The starting design was a 63-residue minibinder that laid its helix and two of its strands against a largely helical face of the gliding motility regulatory protein from Aquisphaera giovannonii.

Target sequence, possibly a single domain of the protein: MRRALEEEPMMPVQIRPGQAEVHPPLRILLADDNKLLRASIRALLRGLGHSVEAVSNGREAVESAAREEFDVVLLDVQMPEMGGLEAARALRRQAGGHRPRIVGLSAEGVEHGAYSVAGMDAFLVKPIRLADLIGITARRISPP

Starting binder sequence: PPSPSDQTVEIPADPNDPNSIYVRVTGNGRIVPRRPRTSDPRIHRIFDDTVREVERAWREMQQ

Predicted starting complex, target first:
């Protein structure tokens, strides 16, 4: 399969006047076992106008995505029982024609070679910043 | 003594970045908010809400 203009290095999306502030409401699934981080990311995303379902592990994320379609899934890579890589693989096996953007949340200094193979589209390095969240949600394709 | 978790949600402050939101929870549970220096009221609302949600989550963990 040939693809033109594939980009891999993740760059923060610059906010452009008049365009970058238009964030279509997205449905977002957030999985992270850290309660404080989960609360803060959810608050940031809700402040940007999005609908957020937050769960504490990969199994809950897979179960939630089986019942509901999401535009973006944020997965902490290091979670007990089912980590973010395993959850991403499971989500990709479930795809019944809908394909969310899957973004890994990574600790500083961690190797990222397995993320794409697991089915992740991008990653963010902790600590998570508002600009990072704007970047991954603003790159969501506008309605076709 | 080492913190059982240095749970940090850190949005580094930049005086010229309107998206700079800074909330840090230290290992001993202190919440260290730093209000962004922006005139954008939406960013201030996001900051206020984030601090509130982190405080709520912290209190729930103490129960």
């Amino acid at each position: 399969m040939r693809r033109a203009l594939e980009e891999e290095p993740m760059m923060p999306v610059q906010i452009r006047p008049g365009q970058a502030e238009v964030h279509p409401p997205l449905r977002i699934l957030l999985a992270d076992d850290n309660k404080l981080l989960r609360a803060s990311i959810r608050a940031l995303l809700r402040g940007l106008g999005h609908s957020v379902e937050a769960v504490s592990n990969g199994r809950e994320a897979v179960e939630s995505a089986a019942r509901e379609e999401f535009d973006v899934v944020l997965l902490d890579v290091q979670m007990p029982e089912m980590g973010g890589l395993e959850a991403a693989r499971a989500l990709r096996r479930q795809a019944g024609g809908h394909r969310p953007r899957i973004v890994g949340l990574s600790a500083e200094g961690v190797e990222h070679g397995a993320y794409s193979v697991a089915g992740m589209d991008a990653f963010l390095v902790k600590p998570i910043r508002l600009a990072d969240l704007i970047g991954i949600t603003a790159r969501r394709i506008s309605p076709p | 003594p080492p913190s059982p978790s240095d749970q940090t949600v850190e949005i580094p402050a930049d005086p010229n970045d309107p998206n700079s939101i800074y909330v840090r929870v230290t290992g001993n549970g202190r919440i260290v908010p730093r209000r962004p220096r922006t005139s954008d009221p939406r960013i201030h609302r996001i900051f206020d809400d984030t601090v509130r949600e982190v405080e709520r989550a912290w209190r729930e963990m103490q129960q």

Along the binder's helix, I46 rested on target L44 and G47, T50 and V54 on target S40, and E53 on target A43. Binder V9, V25, W58 and M61 gathered around target L36, while A57, E60 and M61 met target K35. Salt bridges joined binder R42 to target E21, binder E53 to target R42, and binder E60 to target K35.

All structures and effects on binding described here came from computation, not experiment. Each mutant was made from, and compared with, the best design so far, called the parent.

## Mutant 1: E53W

Tryptophan replaced the binder glutamate that paired with target R42 and lay against A43. Predicted affinity was far lower. The mutant could not be placed reliably on the target, so its contacts were unknown, but lost charge pairing and added bulk were both plausible causes.

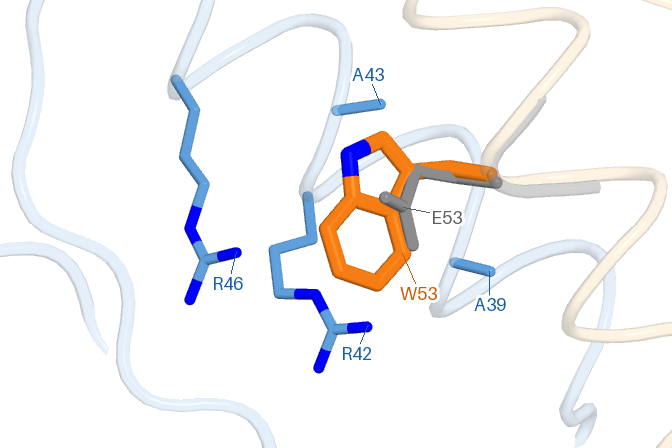
E53W laid onto the parent's pose, with the old side chain in gray, the new one in orange, and target A39, R42, A43 and R46 in blue. Each close-up shows one of several predicted models, with close polar atoms joined by dashes; a bond that most other predictions lack is treated as absent in the text.

## Mutant 2: I46L

Binder I46, in contact with target L44 and G47, was exchanged for its isomer leucine. The substitution was predicted to be neutral and was not kept. Leucine held both contacts and also reached target L130, suggesting that either branching pattern suited this nonpolar patch.

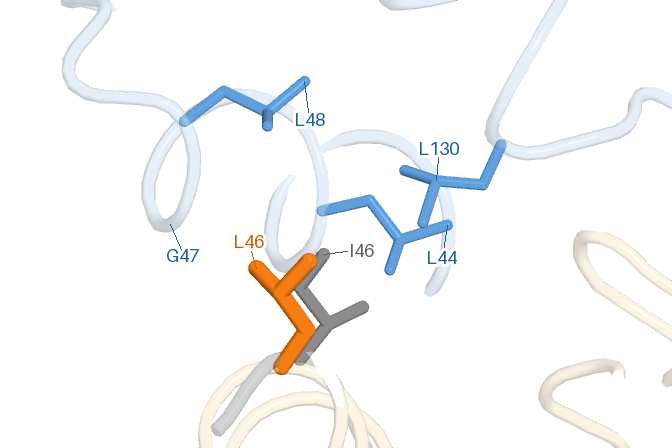
I46L beside target L44, G47, L48 and L130, with the parent laid onto the new pose.

## Mutant 3: E10I+V54A

E10, on the binder's first strand, had no steady partner, whereas V54 in the helix sat against target S40. The double mutant was expected to be a much weaker binder. No dependable bound arrangement emerged. Alanine may have left a gap over target S40, but its effect could not be separated from that of E10I.

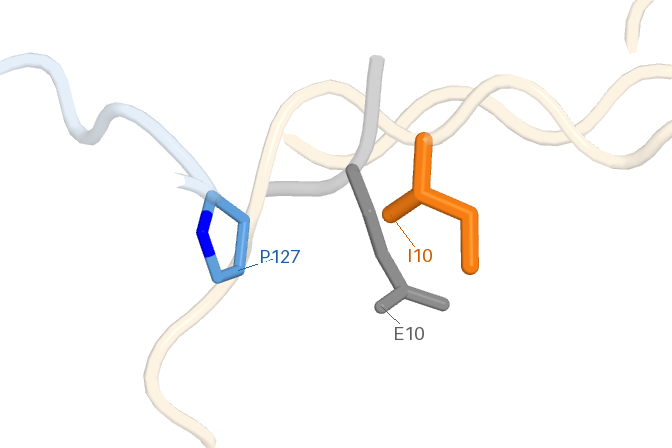
E10I shown with target P127.

## Mutant 4: Q7N+T50V

Binder Q7, a loop residue grazing target N34, was shortened, and T50, over target S40, traded its hydroxyl for a methyl group. Predicted affinity was higher, and this mutant became the parent.

The binder shifted, with V50 now against target A43 and L44, N7 brushing target L36, and P12 gaining a contact with target P127. Valine has nearly the shape of threonine but no hydroxyl to strip of water, which probably suited these nonpolar neighbors. Neither substitution was tried alone, however, so the gain belonged to the pair.

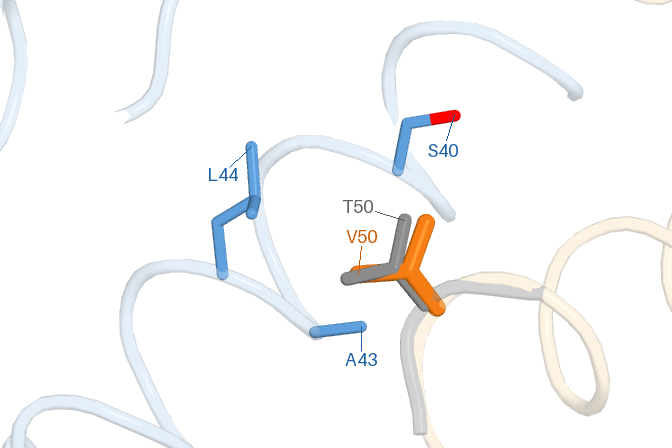
T50V with target S40, A43 and L44.

## Mutant 5: E53W

Tryptophan was tried at binder position 53 in the new parent, where the glutamate touched target A43 but no longer formed its salt bridge. The change was predicted to be strongly deleterious. The indole lay against target R42, A43 and R46, so broader contact was no advantage. An acidic side chain may have been valuable near these arginines even without direct pairing.

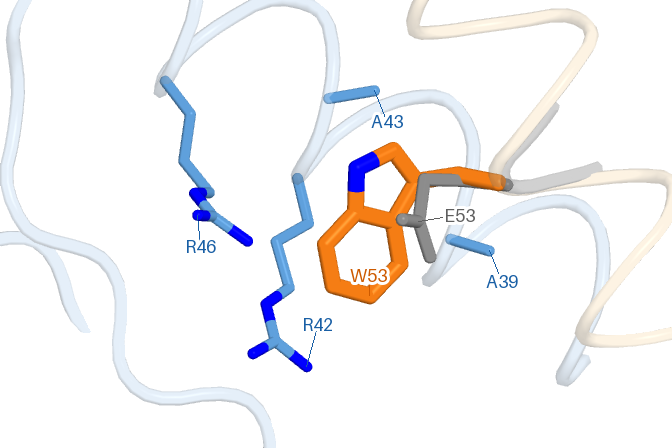
E53W among target A39, R42, A43 and R46.

## Mutant 6: I43D

Aspartate took the place of I43, a binder helix residue in marginal contact with target L130. This mutant was expected to be a weaker binder. D43 remained at the edge of that leucine, but the binder moved, parting I11 from target L44 and I21 from target L130. The new charge may have disturbed the hydrophobic packing that positioned those side chains.

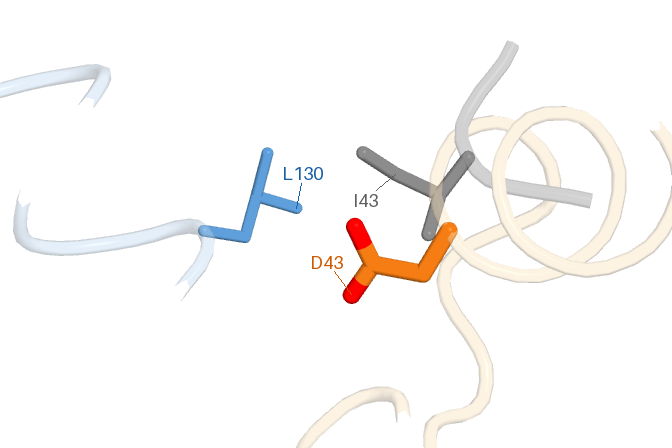
I43D next to target L130.

## Mutant 7: E60D

Binder E60, which lay along target K35 and formed a salt bridge with it, was shortened by one methylene group. Predicted affinity was essentially unchanged, and the parent was retained. Aspartate only skimmed the lysine and made no salt bridge, implying that the ion pair had contributed little, as is common where water competes for the charges.

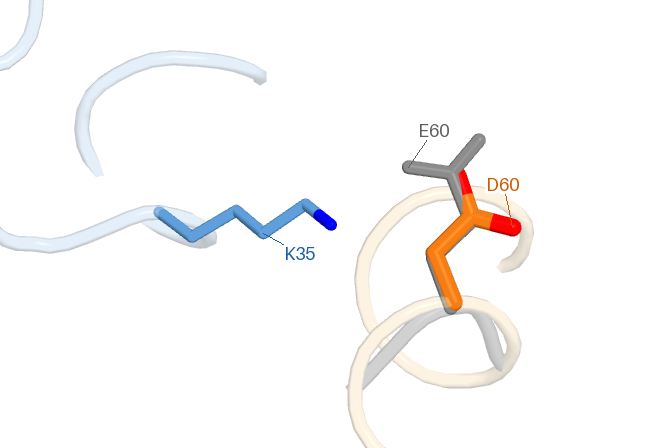
E60D with target K35.

## Mutant 8: I21M+E53R

This mutant altered binder I21, a loop residue resting on target L130, and reversed the charge of E53, beside target A43. Together the substitutions were predicted to be deleterious. M21 made only glancing contact with target L44 and L130, while R53 stayed on target A43 but brought its positive charge close to target R46. Repulsion, looser loop packing or both could have been responsible.

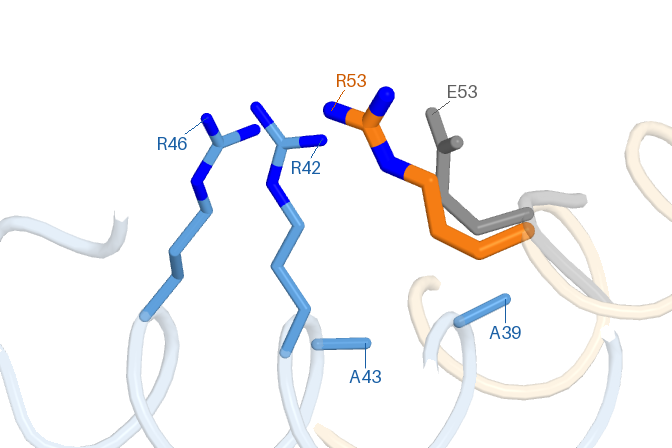
E53R with target A39, R42, A43 and R46.

## Mutant 9: E60K

The binder glutamate paired with target K35 was changed to lysine. The resulting design was expected to be a stronger binder and became the parent. K60 had no persistent contact with the target. As with E60D, the salt bridge appeared dispensable, although the contacts did not explain why lysine was preferred.

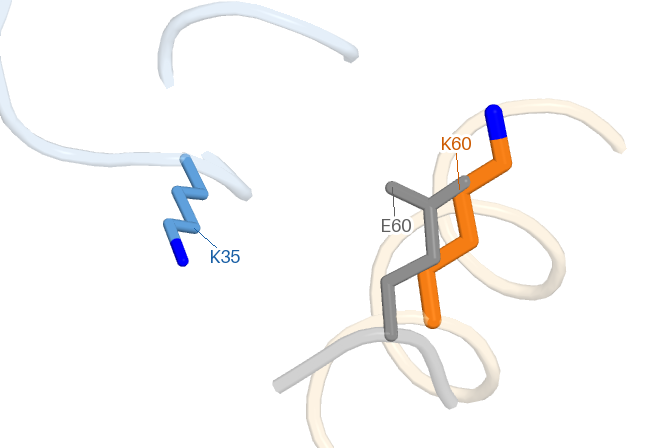
E60K with target K35.

## Mutant 10: R45T

Threonine was substituted for binder R45, a helix residue with no regular target partner. Predicted affinity was lower. T45 likewise made no lasting contact, yet the binder sat differently. Because β-branched threonine is a poorer helix former than arginine, the effect may have passed through the helix itself.

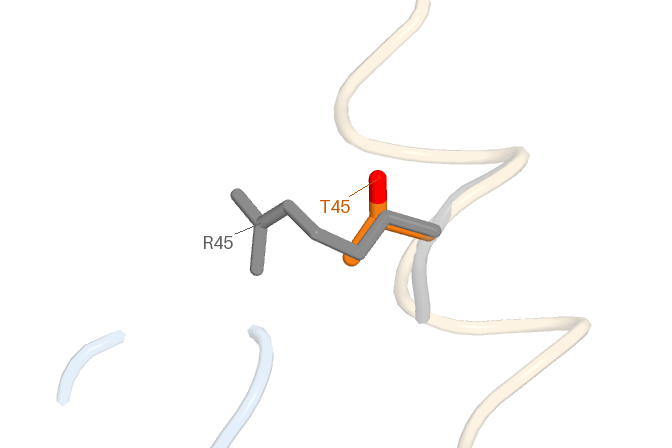
R45T with the parent laid onto the new pose and no target residue near enough to draw.

## Mutant 11: P33T

P33, in the binder's third strand and without steady target contact, became threonine. The substitution was predicted to be beneficial and was carried forward. T33 did not engage the target either, but the binder's placement changed. Replacing proline restores a backbone NH, and threonine suits strands, so an indirect effect through the fold was plausible.

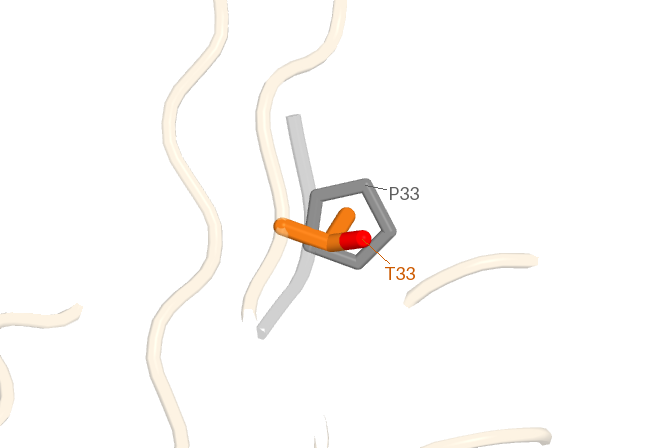
P33T, with no target residue close enough to show.

## Mutant 12: E10R

Binder E10, by now lightly touching target P127 and I128, was replaced by arginine. A weaker binder was expected. Arginine kept both faint contacts, but the binder moved and its T8 lost a backbone hydrogen bond to target N34. That loss may have mattered more than any contact at the substituted site.

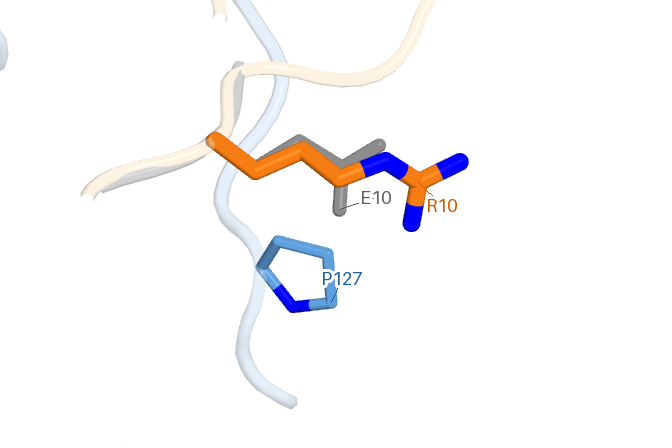
E10R near target P127.

## Mutant 13: E10Q+E53K

Two binder glutamates changed together: E10, at the fringe of target P127 and I128, and E53, against target A43. Predicted affinity was much lower. The new residues touched the same partners, which pointed to charge more than packing. Every mutant lacking either glutamate had fared worse, but this pair did not reveal how the cost was divided.

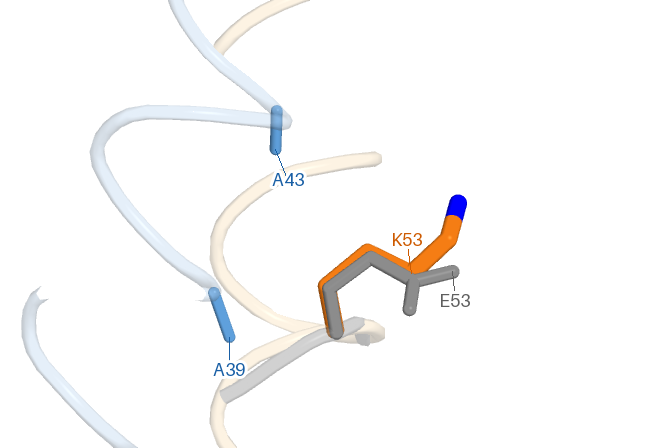
E53K with target A39 and A43.

## Mutant 14: D17P+A57P

Prolines replaced binder D17, a loop residue just reaching target A131, and A57, a helix residue in light contact with target K35, L36 and A39. The combination was predicted to be severely deleterious. It yielded no trustworthy model of the complex. Proline at 57 may have distorted the helix bearing V54, W58 and M61, though the loop substitution could also have contributed.

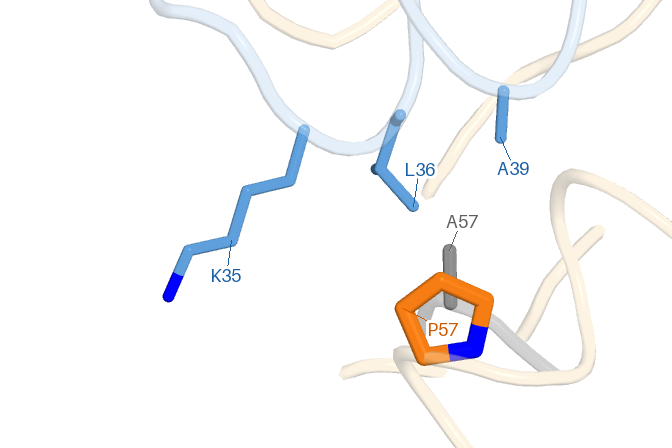
A57P laid onto the parent's pose, with target K35, L36 and A39.

## Mutant 15: R56K

Lysine replaced binder R56, a helix residue that made no sustained target contact. The exchange was predicted to be neutral, and the parent stood. K56 also lacked a partner, and preserving charge and helical character was presumably sufficient here.

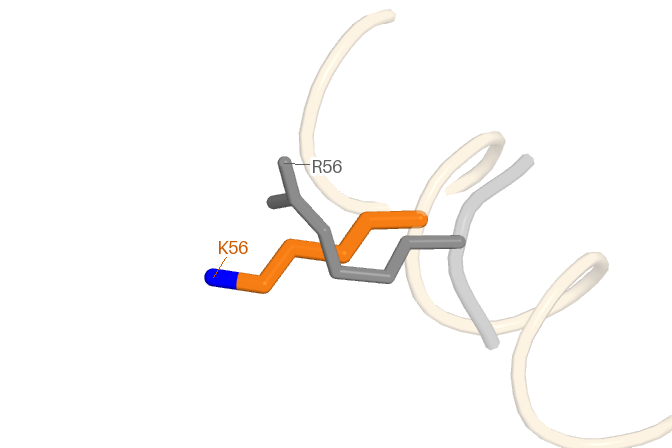
R56K, with no target residue within drawing distance.

## Mutant 16: D17V

Binder D17, at the margin of target A131, was changed on its own to valine. This mutant was expected to be a far weaker binder. In the shifted complex, V17 met target Q14 and binder D14 met target A131, but V50 lost the contact it had in the parent with target S40. The loop's new contacts may have come at the expense of the helix's seating, or aspartate may have been needed to shape the loop.

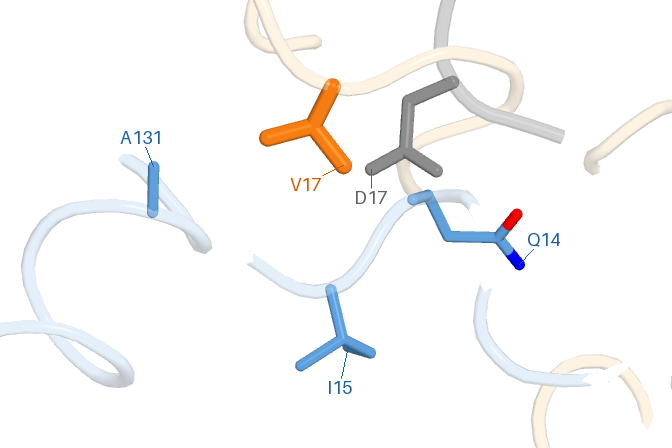
D17V with target Q14, I15 and A131.

## Mutant 17: I21L

The binder's I21, which leaned on target L130, became leucine. Predicted affinity stayed about level, and the substitution was not adopted. The binder adjusted so that L21 lay on target L44 instead, apparently exchanging one hydrophobic contact for another of similar worth.

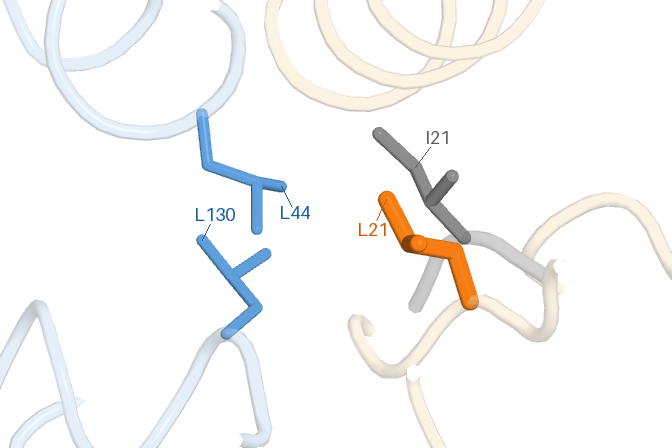
I21L with target L44 and L130.

## Mutant 18: P12F

Phenylalanine was introduced at binder P12, a loop residue nestled against target P127 and R129. The change was predicted to be deleterious. The binder shifted, and F12 retained target P127 but lost R129. The compact, rigid proline probably fitted this target loop better than a large aromatic ring.

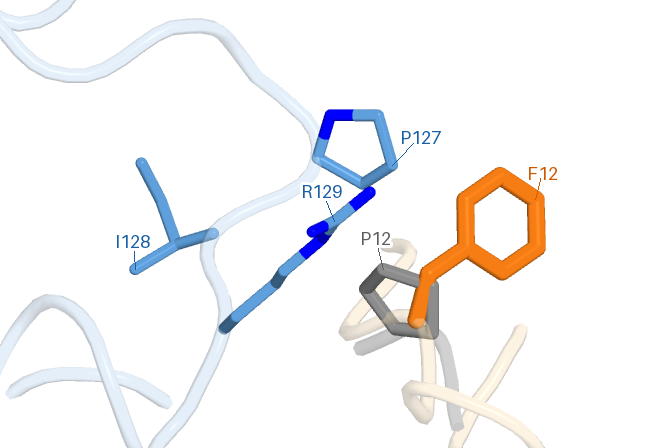
P12F with target P127, I128 and R129.

## The resulting design and the target's preferences

The best design overall was mutant 11, which carried Q7N+P33T+T50V+E60K. Its interface was modelled with confidence, and its predicted affinity was far higher than that of the starting design.

Final binder sequence: PPSPSDNTVEIPADPNDPNSIYVRVTGNGRIVTRRPRTSDPRIHRIFDDVVREVERAWRKMQQ

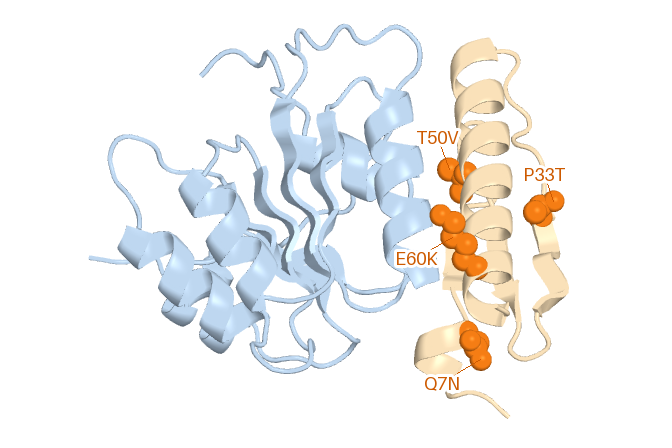
The whole final complex, with the target in pale blue, the binder in pale orange, and side chains that differ from the start as orange spheres.

The predictions favored a mostly nonpolar binder face. Binder V9, V25, W58 and M61 surrounded target L36, while I11, I46, V50 and V54 covered the target helix from S40 to G47. At the edges, binder I21 met target L130, P12 fitted against target P127 and R129, and S5 and T8 made backbone hydrogen bonds to target N34. Many of these positions were never varied, so their roles rested on the modelled structure alone.

Among the binder positions tested, the predictions favored medium-sized aliphatic side chains: isoleucine or leucine at 21 and 46, and valine at 50, in company with N7. They also favored proline at 12 and glutamate at 10 and 53, the latter near target R42 and R46. Lysine at 60 and threonine at 33 were preferred despite having no steady target contact, and a salt bridge to target K35 appeared unnecessary. They argued against tryptophan at 53, arginine at 10, phenylalanine at 12, valine at 17, aspartate at 43 and threonine at 45. On the less certain evidence of double mutants, they also discouraged a positive charge at 53, a smaller side chain at 54 and proline within the helix.